Client: What is the target?

Consultant: A bacterial 4Fe-4S ferredoxin, a small iron-sulfur protein of a family known for carrying electrons.

Client: And the site?

Consultant: A stretch of loops, short helices and strands, plus part of a later helix. All structures and binding effects here are computed, not measured.

Client: The target sequence is: MTKQKPKGTRKKKCIVEINREWCKGCGICIAFCPKGALTGGDDDKACWSPENCICCGACELRCPDMAIEVKQE

The starting antibody Fv, numbered sequentially along each chain, is: VH: QVQLVQSGAEVKKPGSSVKVSCKASGGTSSYYAISWVRQAPGQGLEWMGGILPSFGLTNYAQKFQGRVTITADESTSTAYMELSSLRSEDTAVYYCARLRLYGGRLAFDYWGRGTLVTVSS VL: DIQMTQSPSTLSASVGDRVTITCRASEGIYNYLAWYQQKPGKAPKLLIYKASNLQSGVPSRFSGSRSGTEFTLTISSLQPDDFATYYCQQLYTSLPTFGGGTKVEIK

Modelled complex:
Amino acid sequence: MTKQKPKGTRKKKCIVEINREWCKGCGICIAFCPKGALTGGDDDKACWSPENCICCGACELRCPDMAIEVKQE
Amino acid sequence: QVQLVQSGAEVKKPGSSVKVSCKASGGTSSYYAISWVRQAPGQGLEWMGGILPSFGLTNYAQKFQGRVTITADESTSTAYMELSSLRSEDTAVYYCARLRLYGGRLAFDYWGRGTLVTVSS
Amino acid sequence: DIQMTQSPSTLSASVGDRVTITCRASEGIYNYLAWYQQKPGKAPKLLIYKASNLQSGVPSRFSGSRSGTEFTLTISSLQPDDFATYYCQQLYTSLPTFGGGTKVEIK
């Protein structure tokens, strides 16, 4: 049985972690994520969705609370 | 208190560009984000995009991507919105507004008075 | 994109009436919703943030509530200063969309 890989460019992979204790809910990453991969949570803090994320790291670099870590895979 | 002072009304021909300014004064926040919202005559509010100057961040509504450019000059506390390839449908009042950050308080809490841009032959 | 559907588009009311305006989000947005008041020729003014929190300086006759994806702005006893157009706005995503507006007119 032969298997073929799908054609096309694989998306960058990463995991975005948000430290809920450090995050103060400024909303910057929600408002300025270029792909809408960060939305509001029920605790006033950001939640990450991998589907739209391009792993650019802007949220990590610009979080004033140092609460976001982008881990490349 | 924060005040947002916008440039005056403009009359433009189709195909040209307009650049509207929004000068922020007052307030003590280290971070501010300025958004641009337009309102055609008799119509509702439409968000166009925003800027957070201290971080060099911009975001645009897809409808305006490619036609709108939002910039800022931190030395004068002034944000700018430039809309190119103007059409008659771009006739509207253009507002700047501050996006309030922190504490689950996201909202546009201060608004400029608006700048009327009229696009006509 | 999250659509915000306001109803009614226009309502007529008398001073003293209880007025209710509804805004429905096309998907879950938790409490990331603001309400604005706009009078003719003027900029919008923030009334409510986080769905139910009254902005400083706004009269207590204004209140906001949420049930699922449905949000309500209530004016408990309409005053002459309250005849205006009201807009909701979601701030749940990086595209903060507005509702279509509700015009409150004097009866």

Round one is heavy I51D + light Y32G. Heavy Ile51 grazes target Phe32, while light Tyr32 lies against target Gly40 and Gly41 and hydrogen-bonds to the Gly41 backbone. What is your verdict?

Consultant: Unfavourable; predicted binding goes down, and no reliable pose emerges. Glycine cannot replace the ring that covers those target glycines, and aspartate may disturb the heavy chain's packing. Either could be responsible.

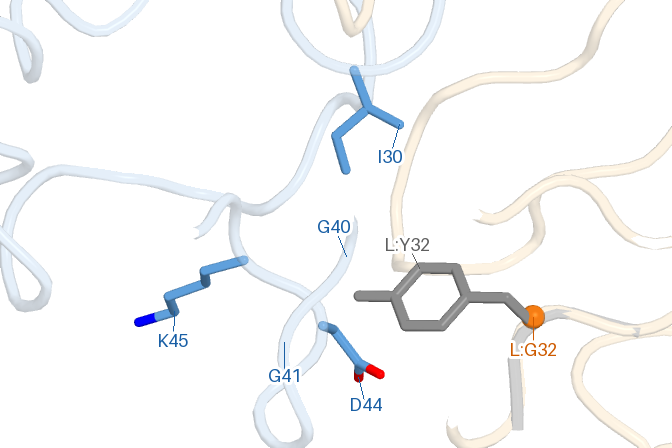
Light Y32G laid onto the earlier pose near target Gly40 and Gly41, with old side chains gray, new ones orange and target residues blue. Only one of the repeated predictions is pictured each time, with dashes for its possible hydrogen bonds; the text goes by what most predictions agree on, which may be fewer bonds.

Client: Heavy Leu101 rests on target Cys26 and Ile28, and heavy Gly103 brushes Lys24 and Gly25. Does the L101R + G103P variant hold on more tightly?

Consultant: Seemingly not; its predicted grip loosens, and its placement is uncertain. A charge against a nonpolar patch, or a proline stiffening CDR-H3, might explain it.

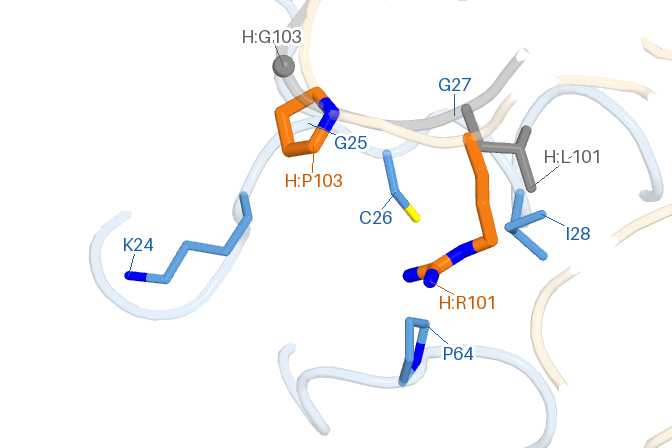
Heavy L101R + G103P beside target Lys24, Gly25, Cys26 and Ile28.

Client: Heavy Tyr102 contacts target Lys24 and Cys26, with a backbone hydrogen bond to the latter. Light Tyr30 sits on target Gly41 and Asp42. Would heavy Y102F + light Y30F disrupt binding?

Consultant: No, modelled binding looks undisturbed. Both rings keep their partners, apart from Lys24, although heavy Tyr31 leaves target Pro64 and heavy Leu101 leaves Cys26. Neither hydroxyl seems essential. The baseline, our best design so far, remains the starting one.

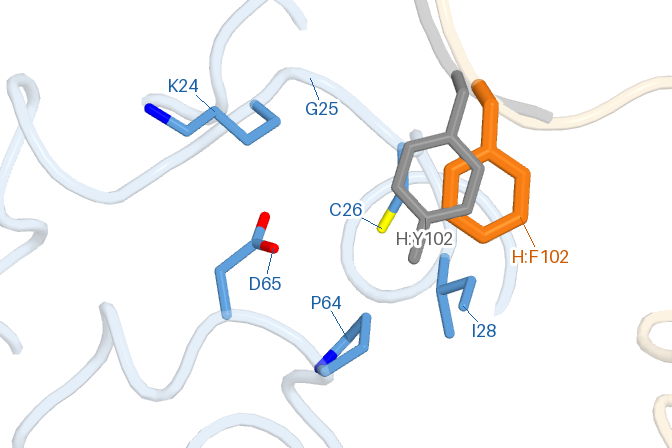
Heavy Y102F near target Lys24, Gly25 and Cys26.

Client: Heavy Arg105 has no lasting contact with the target. How do you rate R105P?

Consultant: Unfavourable; computed binding falls, with no dependable pose. The contacts don't explain this, though proline might alter the shape of CDR-H3.

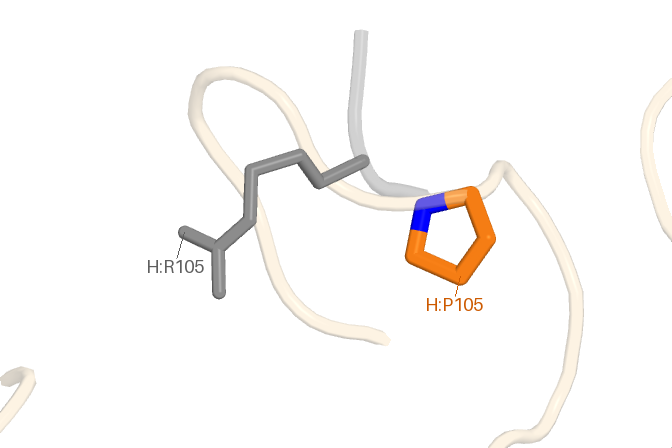
Heavy R105P, with no target residue close enough to be drawn.

Client: Heavy Phe55 touches target Ile28 and Arg62, hydrogen-bonding to Arg62 through its backbone. Heavy Leu57 meets target Phe32 and Arg62. Does F55D + L57M grip harder?

Consultant: Seemingly not; its predicted grip stays similar, so the baseline stands. Asp55 forms a salt bridge with Arg62 and Met57 keeps leucine's partners, but both position 55 and heavy Leu52 lose Ile28. The charge pair may offset the lost packing.

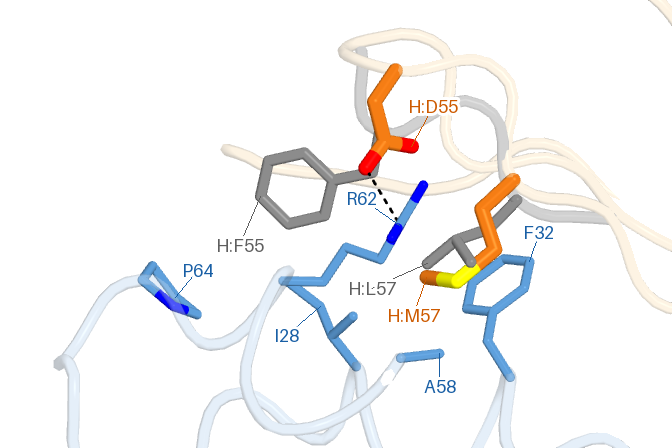
Heavy F55D + L57M beside target Ile28, Phe32 and Arg62.

Client: Heavy Gly103 skims target Lys24 and Gly25, and light Ser94 leans on target Ala31. Would heavy G103W + light S94L disrupt binding?

Consultant: Yes, binding is predicted to suffer, and the pose becomes uncertain. Both replacements add bulk close to the target, so crowding at either is plausible.

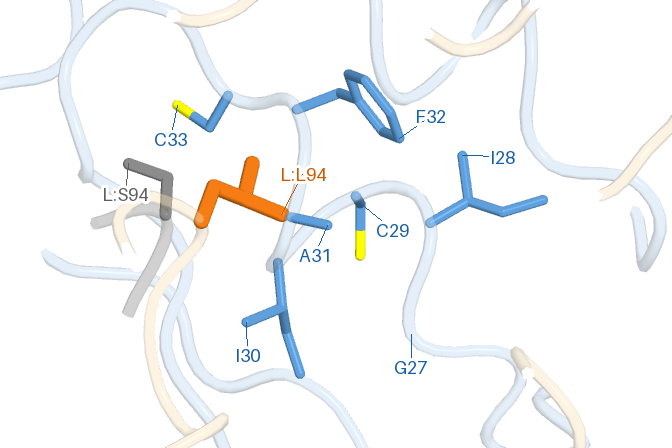
Light S94L laid onto the earlier pose near target Ile30, Ala31 and Cys33.

Client: Heavy Phe55 contacts target Ile28 and Arg62, and heavy Leu101 contacts Cys26 and Ile28. What verdict would you give F55N + L101I?

Consultant: Unfavourable; modelled binding drops, without a trustworthy pose. Asparagine offers neither phenylalanine's surface nor aspartate's charge, and isoleucine branches closer to the backbone than leucine. I can't separate their effects.

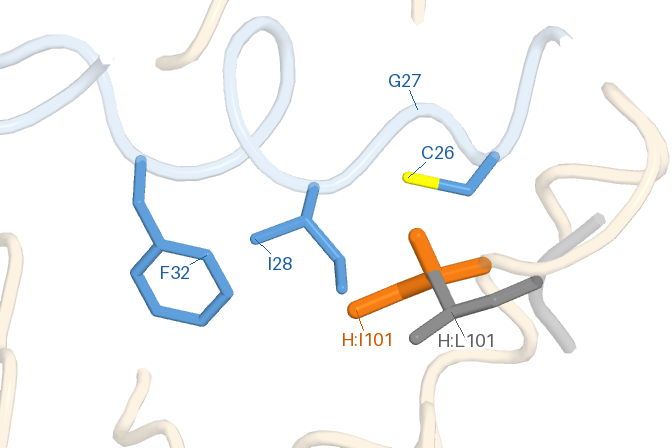
Heavy L101I near target Cys26, Gly27 and Ile28.

Client: Heavy Ile51 just reaches target Phe32, and heavy Gly104 just reaches Gly25 and Asp44. Does I51P + G104S hold on more tightly?

Consultant: Seemingly not; the computed grip loosens, and no convincing pose appears. With so little contact to lose, the cause may be altered backbone geometry in the antibody.

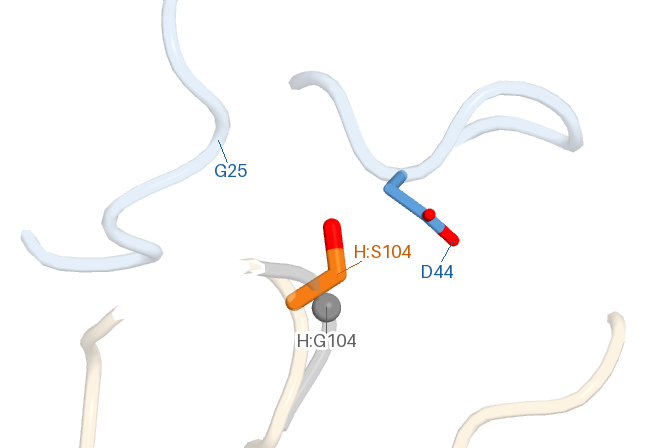
Heavy G104S laid onto the earlier pose near target Gly25 and Asp44.

Client: Light Tyr30 lies over target Gly41 and Asp42. Would Y30L disrupt binding?

Consultant: No, it enhances predicted binding and becomes the baseline. Leucine touches the same residues, so the contact pattern doesn't explain the gain. A smaller nonpolar side chain may fit this turn more comfortably.

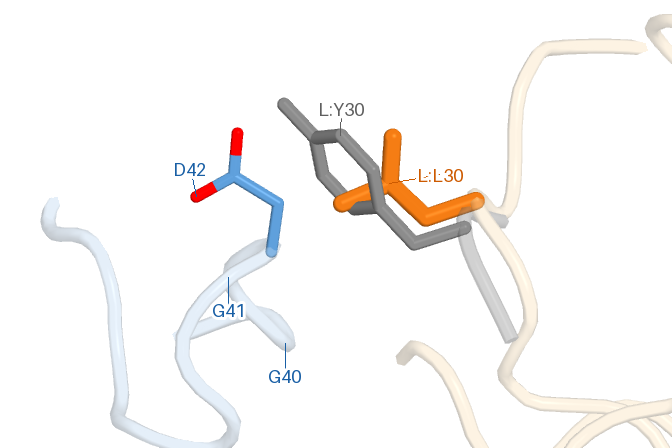
Light Y30L beside target Gly40, Gly41 and Asp42.

Client: Heavy Thr28 has no steady partner. In this baseline, light Ser94 touches target Ala31 and hydrogen-bonds to the backbones of Ile30 and Cys33. What about heavy T28S + light S94G?

Consultant: Strongly favourable; predicted binding rises a great deal, and both replacements are carried forward. Gly94 keeps only the backbone bond to Ile30. Light Thr93 gains target Gly36, while heavy Tyr102 loses Lys24. Removing the side chain may let CDR-L3 settle better, but heavy Ser28, though still out of contact, could also contribute.

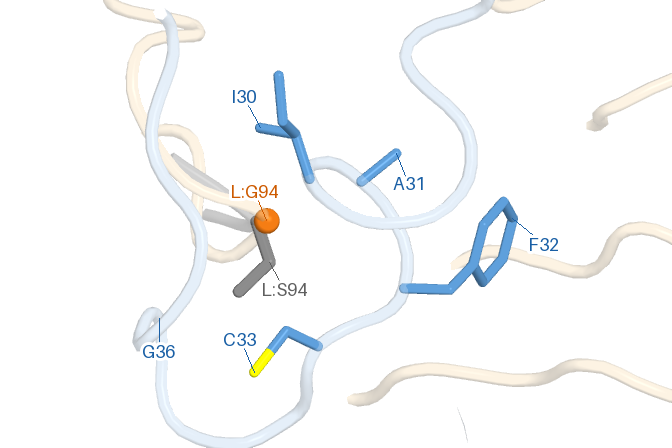
Light S94G near target Ile30, Ala31, Cys33 and Gly36.

Client: Heavy Tyr102 rests on target Cys26, and their backbones share a hydrogen bond. Does the Y102V variant hold on more tightly?

Consultant: Seemingly not; its modelled grip loosens. Valine keeps no steady target contact, and heavy Phe55 loses its backbone bond to Arg62. Since phenylalanine kept the Cys26 contacts earlier, a ring probably helps seat this loop.

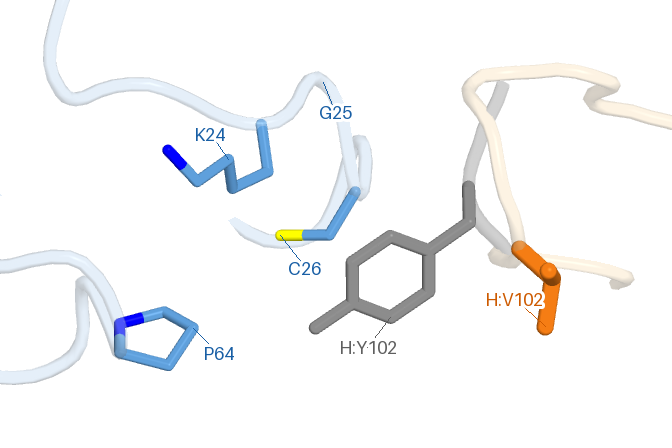
Heavy Y102V near target Gly25 and Cys26.

Client: Heavy Asn59 hydrogen-bonds to the backbone of target Ala31 and touches Phe32. Light Leu91 grazes target Ile30. Would heavy N59I + light L91K disrupt binding?

Consultant: Yes, severely, according to the prediction. Ile59 retains Phe32 but cannot make the side-chain hydrogen bond, and Lys91 bonds to Ala31 instead. The pose shifts: heavy Tyr102 slides from Cys26 to Gly25, and light Leu30 loses Gly41, among other changes. Losing the amide or introducing a charge could each unsettle the fit.

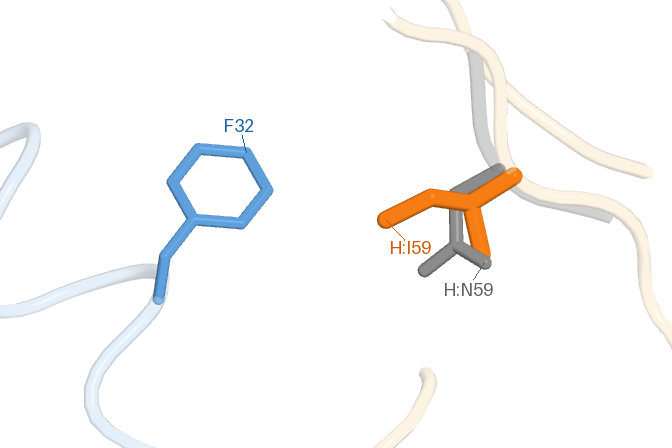
Heavy N59I beside target Phe32, with the old binder laid onto the new pose.

Client: Heavy Ser30 makes no regular contact, and heavy Leu57 meets target Phe32 and Arg62. Your verdict on S30R + L57F?

Consultant: Favourable; computed binding goes up, and the pair joins the baseline. Phe57 reaches Ile28 as well as Phe32 and Arg62, while heavy Phe55 lets go of Ile28 and Arg62. The larger ring seems to take over that patch. Heavy Arg30 has no steady partner, but its share isn't isolated.

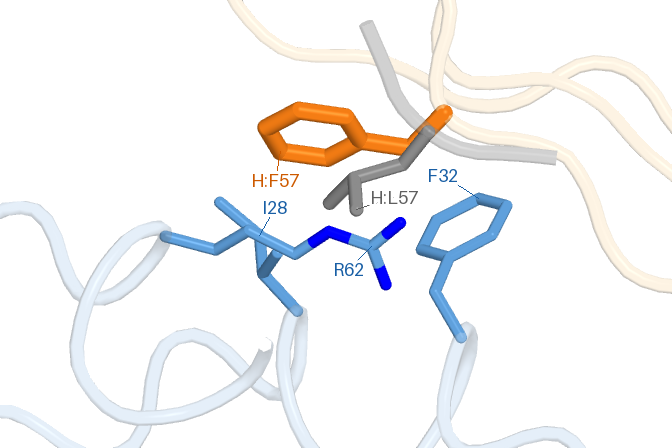
Heavy L57F beside target Ile28, Phe32 and Arg62.

Client: Heavy Gly104 brushes target Asp44. Light Tyr92 covers target Thr39 and Gly40, with a backbone bond to Gly40. Does heavy G104N + light Y92N grip harder?

Consultant: Seemingly not; the predicted grip weakens. Asn104 still only brushes Asp44. Asn92 keeps Thr39 and the backbone bond, but trades packing on Gly40 for another hydrogen bond. Light Tyr32 gains a bond to Asp44 and loses packing on Gly41. Extra polar contacts may not repay the lost aromatic cover.

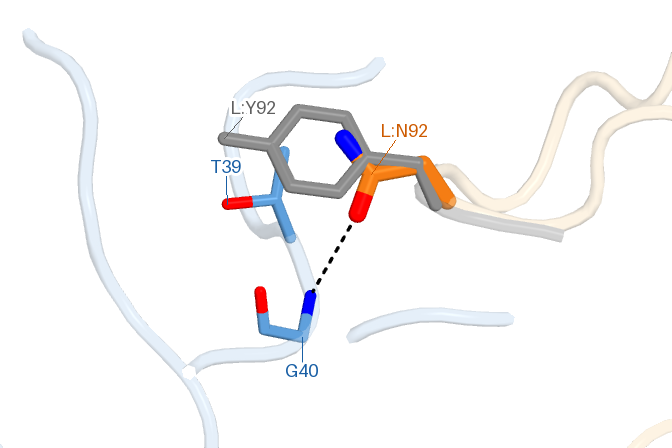
Light Y92N near target Thr39 and Gly40.

Client: Heavy Gly50 skims target Phe32, and heavy Leu52 presses on Ile28 and Phe32. Would G50P + L52D disrupt binding?

Consultant: Yes, modelled binding is badly disrupted, leaving no credible pose. Aspartate would put a charge against a hydrophobic patch, and proline could distort the strand leading into CDR-H2.

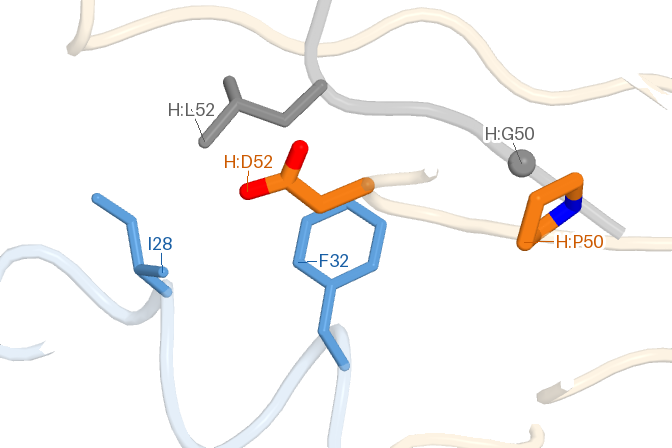
Heavy G50P + L52D laid onto the earlier pose near target Ile28 and Phe32.

Client: Light Leu30 touches target Gly41 and Asp42. How do you judge L30Y?

Consultant: Unfavourable; predicted binding goes down. Tyrosine reaches the same residues, so the reason stays unclear, but the preference for leucine now holds in both directions and in different backgrounds.

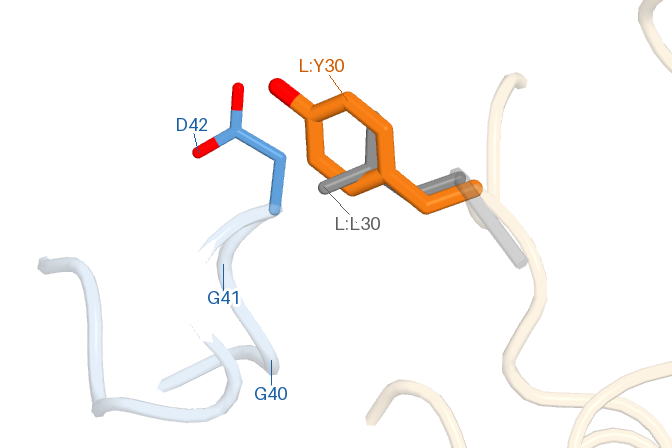
Light L30Y beside target Gly40, Gly41 and Asp42.

Client: Heavy Arg105 still lacks a steady partner, and light Leu30 sits on target Gly41 and Asp42. Does heavy R105P + light L30Y hold on more tightly?

Consultant: Seemingly not; its computed grip loosens. Pro105 finds no partner either, Tyr30 keeps only Asp42, and light Tyr92 loses packing on Gly40. New contacts from heavy Tyr102 to Lys24 and light Tyr32 to Asp44 apparently don't compensate. Each replacement has also fared worse alone.

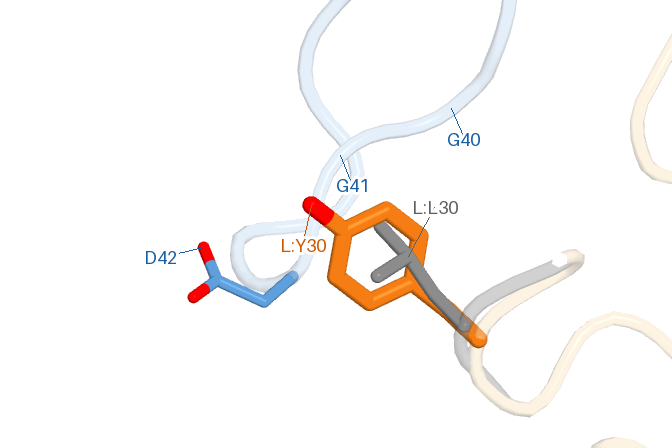
Light L30Y near target Gly40, Gly41 and Asp42.

Client: Light Gly94 shares a backbone bond with target Ile30, and light Leu95 grazes Pro34, Lys35 and Gly36. Would G94L + L95N disrupt binding?

Consultant: Yes, predicted binding falls sharply, and the pose is no longer reliable. Leucine at 94 has now featured in two weaker variants, suggesting little room there, though it is never tested alone.

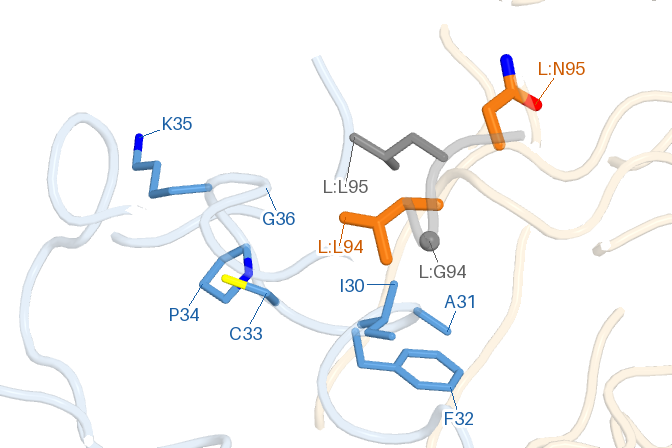
Light G94L + L95N near target Ile30, Ala31, Pro34, Lys35 and Gly36.

Client: Which design is best overall?

Consultant: The one with heavy T28S + S30R + L57F and light Y30L + S94G. It is predicted to bind far better than the start, with a confidently modelled interface.

Its sequence is: VH: QVQLVQSGAEVKKPGSSVKVSCKASGGSSRYYAISWVRQAPGQGLEWMGGILPSFGFTNYAQKFQGRVTITADESTSTAYMELSSLRSEDTAVYYCARLRLYGGRLAFDYWGRGTLVTVSS VL: DIQMTQSPSTLSASVGDRVTITCRASEGILNYLAWYQQKPGKAPKLLIYKASNLQSGVPSRFSGSRSGTEFTLTISSLQPDDFATYYCQQLYTGLPTFGGGTKVEIK

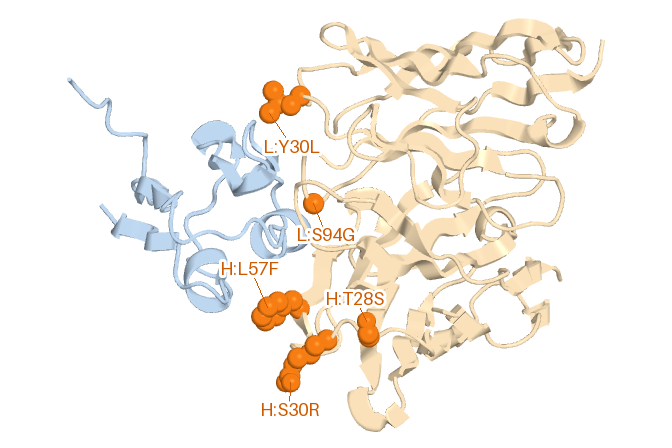
The final complex, target pale blue and binder pale orange, with side chains that differ from the start as orange spheres.

Client: So what does this target want from a binder?

Consultant: The predictions favour hydrophobic cover for target Ile28 and Phe32, supplied by heavy Leu52 and Phe57, with Ala33 also touching Phe32 and the ring of Phe57 extending to Arg62. Alongside, the amide of heavy Asn59 bonds to the backbones of Ala31 and Cys33. Target Gly25 and Cys26 suit an aromatic residue at heavy 102, next to Gly103, which bonds to the Gly25 backbone.

On the light chain, they favour tyrosines at 32 and 92 lying over the target's Thr39 to Gly41 stretch, and leucine rather than tyrosine at 30. Light Lys50 pairs with target Asp44, though that bridge goes untested. A minimal residue at light 94 seems best, leaving its backbone to bond with Ile30 while Thr93 meets Gly36.

They weigh against charges at heavy 52 or 101 and light 91, prolines in or beside CDR-H2 and CDR-H3, bulk at heavy 103 or light 94, and shrinking the rings at heavy 102 and light 32 and 92. Most of those warnings come from paired replacements, so the blame on any single position remains an inference.